A lone phenylalanine, set in a loop among glutamates and near exposed leucines, was the only aromatic residue at the site on the bacterial ribonuclease VapC. All structures and binding effects described here were computed, and none was measured.

Target sequence: MILYLDTSSLVKLYVVEPGSDDVQRLVERAELVSTSVVAYAETRAALARRRRERSLAPAGYRRAKAAFEADWPRLLTLEVAEPLARRAGDLAELHRLRGFDALHLASYLTVKEEFAGETVRFSAADRALERTARRAAASRRPRSGGDPA

Starting binder: MDEREKRQVKVYIKLLIRKLKRALENPSASDFPFRLSDETIEMMAEAMLEELDDDAEELLELFAEFLSSDVYLSPRARNYIEKLRELFEEKRR

Predicted structure:
Amino acid sequence: MILYLDTSSLVKLYVVEPGSDDVQRLVERAELVSTSVVAYAETRAALARRRRERSLAPAGYRRAKAAFEADWPRLLTLEVAEPLARRAGDLAELHRLRGFDALHLASYLTVKEEFAGETVRFSAADRALERTARRAAASRRPRSGGDPA
Amino acid sequence: MDEREKRQVKVYIKLLIRKLKRALENPSASDFPFRLSDETIEMMAEAMLEELDDDAEELLELFAEFLSSDVYLSPRARNYIEKLRELFEEKRR
């Protein structure tokens, strides 16, 4: 199984909050964990915000940041080149998504296409985004003798 | 390198093989949207040295083919190929 995490799920690996155990179990079963390059900045900002709001003690923040930095080089990250950004724009319009949600969706669909024949799972804290990902993945299945969708 | 890391690296090797084969068949499909870290590339070289399996041999043959041909390959993918081959040769010594 290949596991794509958006930032909201990725952060759950480094802080204790609702859903952290579930994401940890998914990662343990995954052969590969993937995300967007934008998730680096988003995760760093999310950890820093939790520190400023005192949701993390100083030592907890340092541990979370260090663990994230140690993991980052081993994640399969997708760059955001113009074709991906344009695809994300189309998805944002179609599914009424925020910009970064659309980037994660576009990145997930790219991973799914690159690993055709593998199980590729999408994880996000937003259940609506997860439902959108399932629908978008299902609608892209090619028809026999027709154009791929 | 532990067993989980070995499994991950084998997936990376297969991904690279798939992309290189696609690029040979259709140069316009040479986009490589993934970022491979230096650590991942080094682990790939180590795994290939430890187990010269069919995938490792196939990847090395694809390297030779792209380095000797005019087939277009994105600058990022070409850089990963060159770096991986250099590390593999360096570690083999």

The binder's first helix lay across target Leu32, Leu76 and Phe115, while the following loop hydrogen-bonded to the backbone of target Thr77 and Glu79. Each trial was compared with the parent sequence, the best design up to that point.

Arginine in place of Lys14, with asparagine in place of Thr40, was predicted to leave affinity about unchanged. Arg14 formed a new salt bridge from the first helix to target Glu118, and Asn40, in the second helix, kept threonine's hydrogen bond to the target Pro73 backbone. Neither substitution was retained.

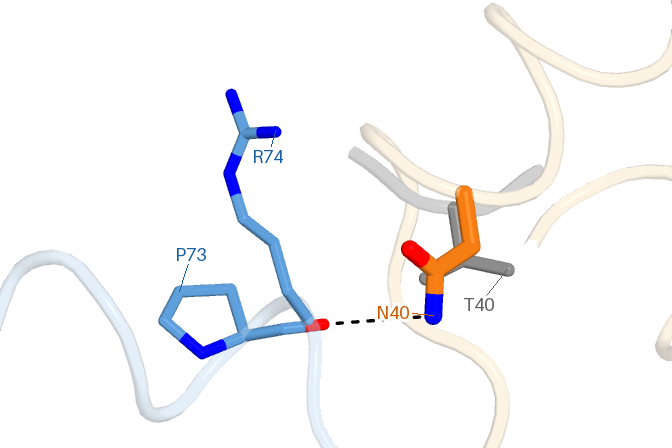
Asparagine (orange, new) in place of Thr40 (gray, old), near target Pro73 and Arg74 (blue). Here and below, any dashes link polar atoms that lie close in one sampled model; the text goes by what most predictions agree on, which may be fewer bonds.

Leucine in place of Tyr12, with glutamate in place of Arg85, was neutral for modeled binding, so the parent stayed. Leu12 still rested against target Leu32 and Leu76 but lacked tyrosine's hydrogen bonds, suggesting that nonpolar contact mattered more here. Position 85, in the fourth helix, made no lasting contact either way.

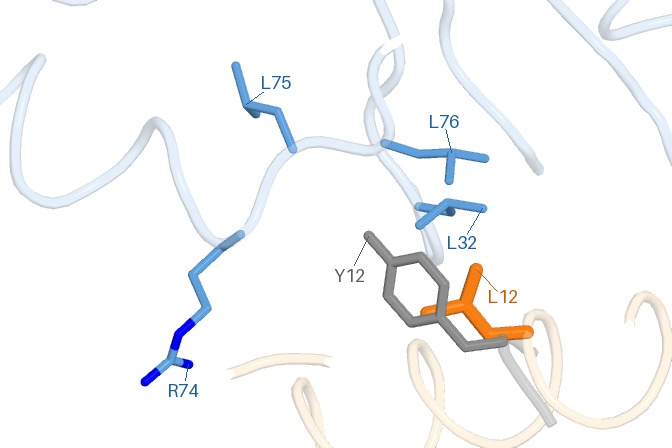
Leucine in place of Tyr12, beside target Leu32, Arg74 and Leu76.

The variant with glutamine in place of Glu5 and tyrosine in place of Arg22 was dropped as a weaker predicted binder. These neutral residues removed salt bridges at opposite ends of the first helix, to target Arg74 and Glu114 respectively. Either loss could have been responsible.

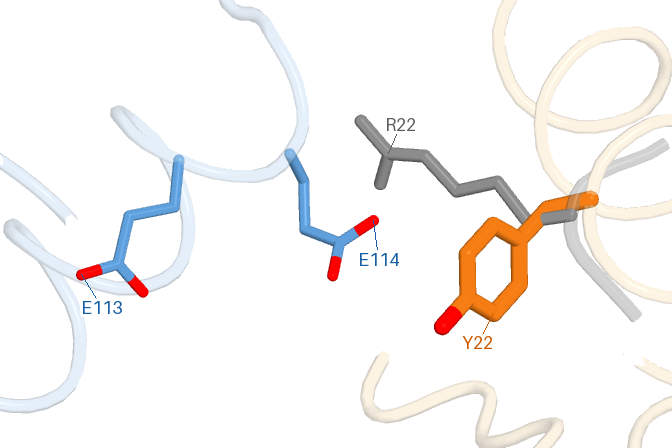
Tyrosine in place of Arg22, near target Glu113 and Glu114.

Methionine in place of Phe34, with asparagine in place of Arg35, reduced predicted affinity and was discarded. In the loop, Met34 kept the ring's contacts with target Leu76, Leu78, Val111 and Glu114 and added Phe115, while Asn35 added hydrogen bonds to target Thr77 and Glu79. These contacts did not explain the decline, though flexible methionine may have fitted less snugly than a rigid ring.

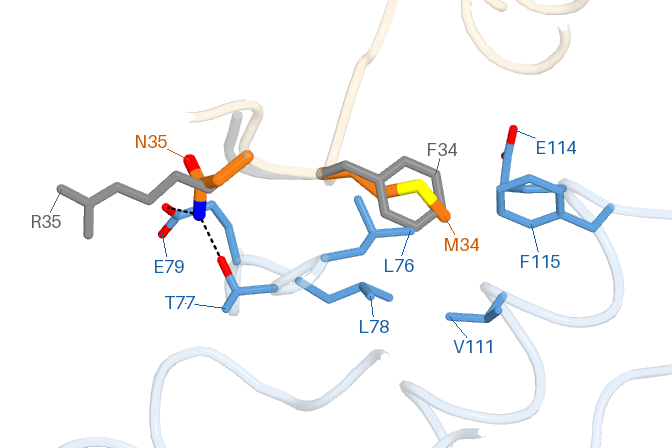
Methionine in place of Phe34 and asparagine in place of Arg35, with target Leu76 through Glu79, Val111, Glu114 and Phe115.

Glutamine in place of Phe34, with tryptophan in place of Ser37, badly hurt predicted binding and was rejected. The complex could not be modeled reliably, leaving the cause uncertain. A polar amide would suit phenylalanine's greasy pocket poorly, and tryptophan might crowd target Pro73, whose backbone the loop serine had hydrogen-bonded.

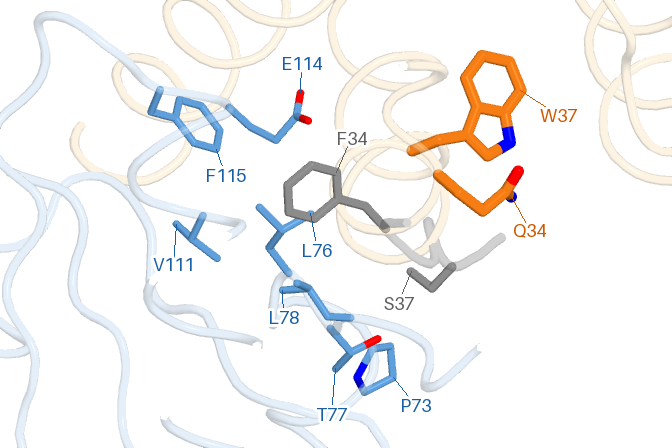
Glutamine in place of Phe34 and tryptophan in place of Ser37, laid onto the earlier pose near target Pro73, Leu76, Leu78 and Val111.

The variant with lysine in place of Gln8 and methionine in place of Tyr12 was dropped, with weaker binding expected. Gln8 had only grazed target Glu31, whereas Lys8 reached target Leu32 and the Arg74 backbone. Met12, however, touched only Leu32, and both it and binder Leu15 lost target Leu76. Poorer coverage of that leucine was a plausible cause.

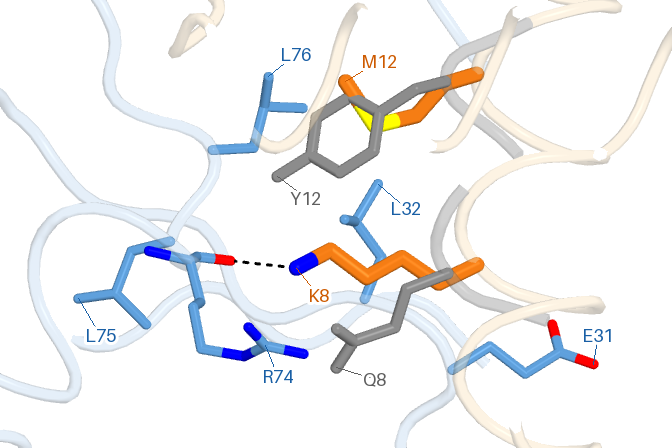
Methionine in place of Tyr12 and lysine in place of Gln8, near target Glu31, Leu32, Arg74 and Leu76.

Glutamine in place of Arg4, with isoleucine in place of Leu15, lowered predicted affinity and was not kept. Arg4 had hydrogen-bonded to the backbone of target Val27, Glu28 and Ala30, and Leu15 had lain against target Leu76 and Phe115. The variant's placement was too uncertain to show what became of those contacts.

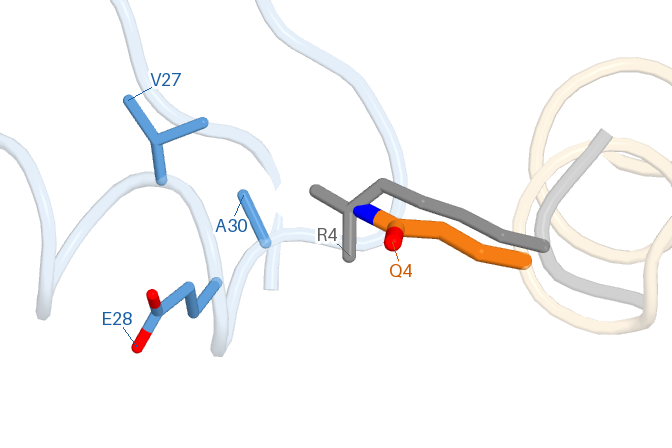
Glutamine in place of Arg4, near target Val27, Glu28 and Ala30.

Leucine in place of Val11, with arginine in place of Lys14, helped predicted binding, and both entered the parent sequence. Val11 had touched target Leu32 and Phe115; the longer leucine met Ile2, Leu32 and Glu118. Arg14 again paired with target Glu118. Since that arginine had brought no gain alongside Asn40, better filling by leucine probably contributed, although neither substitution was tried alone.

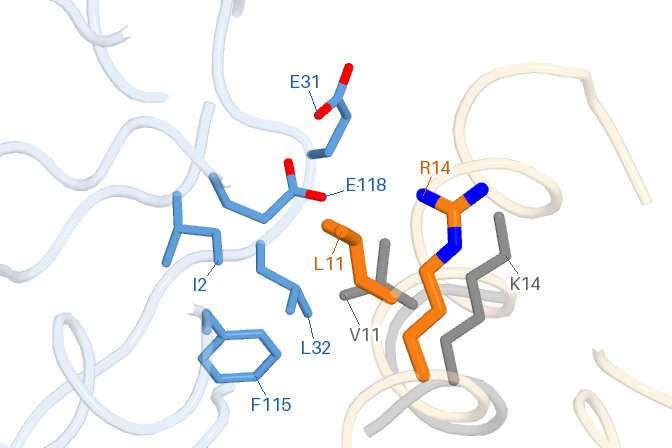
Leucine in place of Val11 and arginine in place of Lys14, with target Ile2, Leu32, Phe115 and Glu118.

The variant with serine in place of Pro33 and lysine in place of Arg35 was modeled to bind worse and was dropped. Ser33 kept the backbone bond to target Glu79, but Lys35 lost arginine's salt bridge to that glutamate and its backbone bond to target Thr77. Without proline's rigidity, the loop may also have held less firmly against the strand.

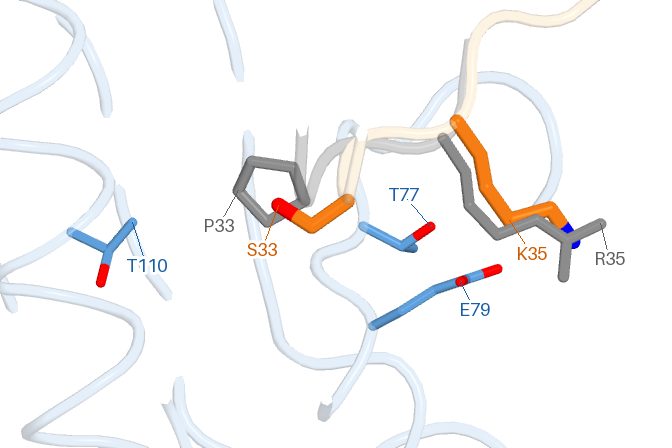
Lysine in place of Arg35 and serine in place of Pro33, near target Thr77, Glu79 and Thr110.

Lysine in place of both Arg4 and Gln8 was neutral with respect to predicted affinity, and the parent stood. Lys4 kept the bond to the target Ala30 backbone but lost Val27, while Lys8 exchanged the backbone of target Glu31 for that of Arg74. This tolerance hinted that Met12 had been the costlier partner in the earlier Lys8 variant.

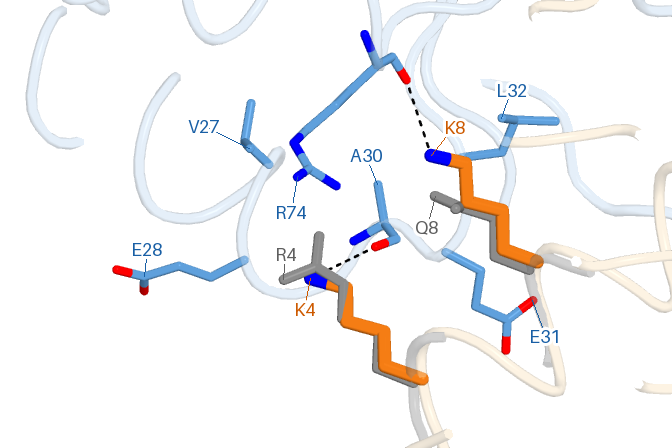
Lysines in place of Arg4 and Gln8, near target Val27, Ala30, Glu31, Leu32 and Arg74.

Lysine in place of Arg7, with asparagine in place of Arg35, improved modeled binding, and both were carried forward. Lys7 still touched target Glu31, without the salt bridge. Asn35 gave up the salt bridge to target Glu79 but kept the backbone pairing and added hydrogen bonds to Thr77 and Glu79. Its short amide seemed suited to this strand edge, which would implicate Met34 in the earlier decline, though the parent had changed since.

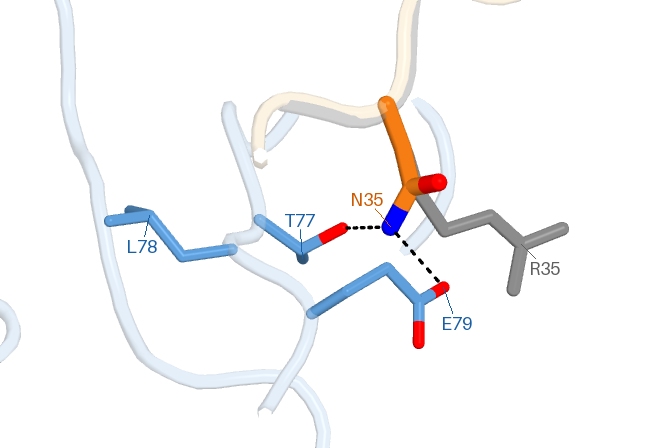
Asparagine in place of Arg35, along target Thr77, Leu78 and Glu79.

The variant with isoleucine in place of Leu15 and glutamine in place of Arg18 was dropped, its predicted binding being far weaker. Ile15 kept target Phe115 and added Glu114, but Gln18 lost arginine's hydrogen bond to the Glu114 backbone. Binder Leu11 also left target Ile2, suggesting a less favorable seating of the helix.

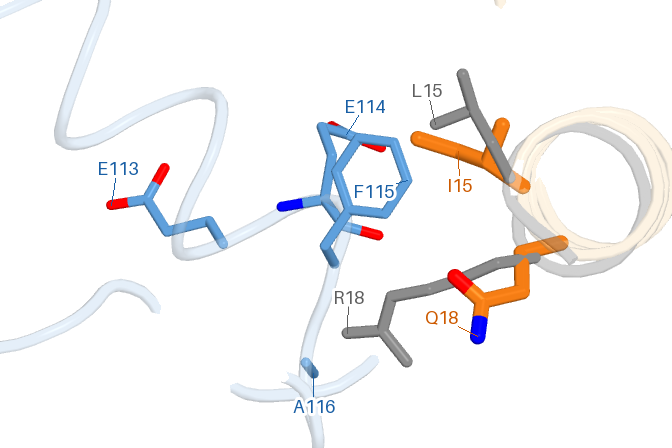
Isoleucine in place of Leu15 and glutamine in place of Arg18, beside target Glu113 through Ala116.

Isoleucine in place of Gln8, with valine in place of Leu15, reduced computed affinity and was rejected. Ile8 could not replace glutamine's hydrogen bond to the target Glu31 backbone. Val15 touched target Glu114 and Phe115, but binder Leu11 lost target Ile2 and Leu32. Like isoleucine, valine branches close to the backbone, a shape that may have fitted position 15 poorly.

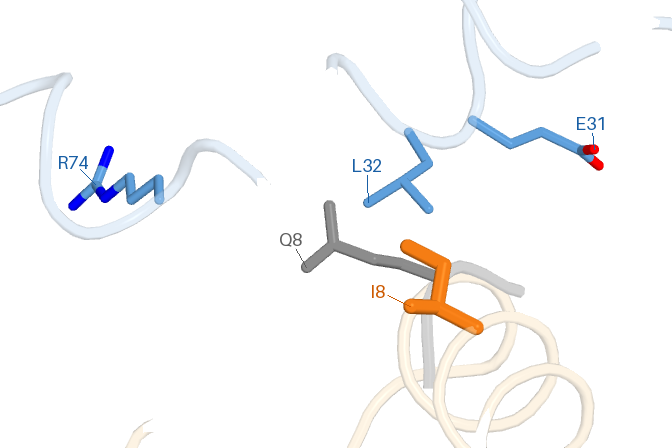
Isoleucine in place of Gln8, near target Glu31, Leu32 and Arg74.

Isoleucine in place of Met48, with aspartate in place of Arg76, greatly hurt predicted binding and was discarded. Binder Arg76 had reached from the fourth helix to form a salt bridge with target Glu79; aspartate lost it and might have been repelled. Position 48, in the second helix, had no lasting target contact, though an effect on folding was possible.

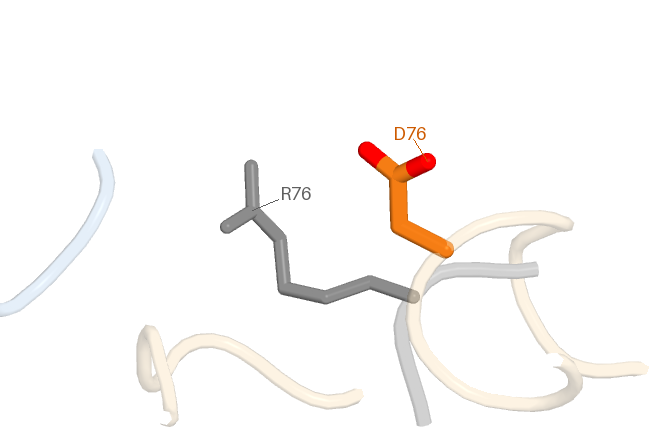
Aspartate in place of binder Arg76, with the old binder laid onto the new pose and no target residue close enough to draw.

The variant with methionine in place of Arg4 and aspartate in place of Arg76 was dropped as a much weaker predicted binder. Met4 touched target Glu31 but gave up the backbone hydrogen bonds to Val27 and Ala30, and Asp76 again lost target Glu79. Two large declines with different partners made the charge reversal the likelier cause.

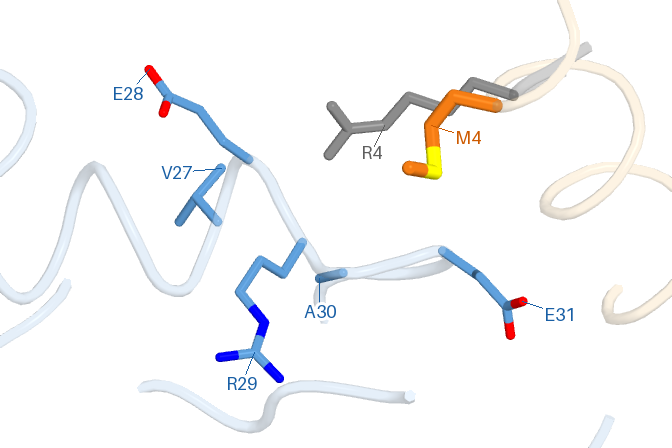
Methionine in place of Arg4, near target Val27 through Glu31.

Arginine in place of Lys7, with histidine in place of Arg18, enhanced predicted affinity, and both were kept. Arg7 restored the salt bridge to target Glu31. His18 preserved the hydrogen bond to the target Glu114 backbone, which glutamine had lost, and also rested against that residue. Either could have supplied the gain.

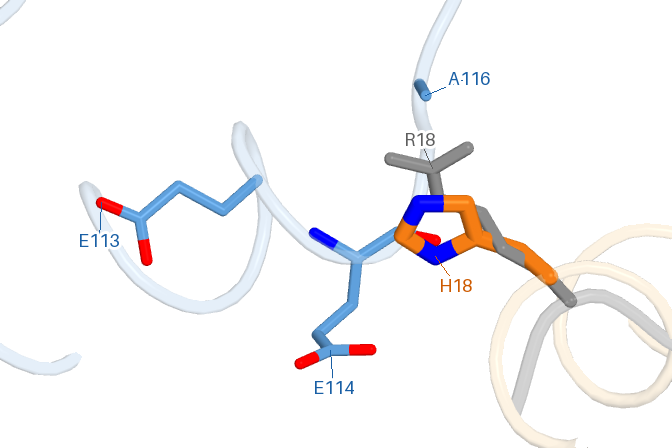
Histidine in place of Arg18, beside target Glu113, Glu114 and Ala116.

That variant was the best overall, with a confidently modeled interface and far stronger predicted binding than the start. It differed from the starting binder by Leu11, Arg14, His18 and Asn35.

Final binder: MDEREKRQVKLYIRLLIHKLKRALENPSASDFPFNLSDETIEMMAEAMLEELDDDAEELLELFAEFLSSDVYLSPRARNYIEKLRELFEEKRR

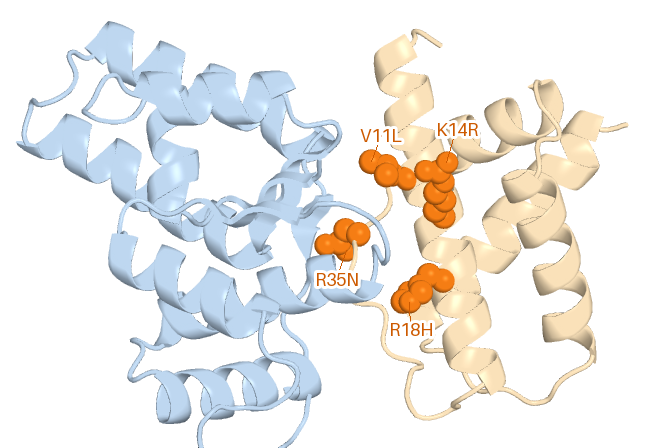
The final complex, with the target pale blue, the binder pale orange and side chains that differ from the start as orange spheres.

The predictions favored a nonpolar center, with binder Leu11, Leu15 and Phe34 surrounding target Phe115, and tyrosine or leucine at position 12 covering target Leu32 and Leu76. Around it, they favored arginines at binder positions 7, 14 and 22, facing target Glu31, Glu118 and Glu114, and a hydrogen-bond donor such as His18 reaching the Glu114 backbone. Binder Pro33 and Asn35 suited the strand edge at target Thr77 and Glu79. Because substitutions came in pairs, individual preferences remained inferences, but the results argued against isoleucine or valine at binder position 15, methionine or glutamine at 34, and especially aspartate at 76.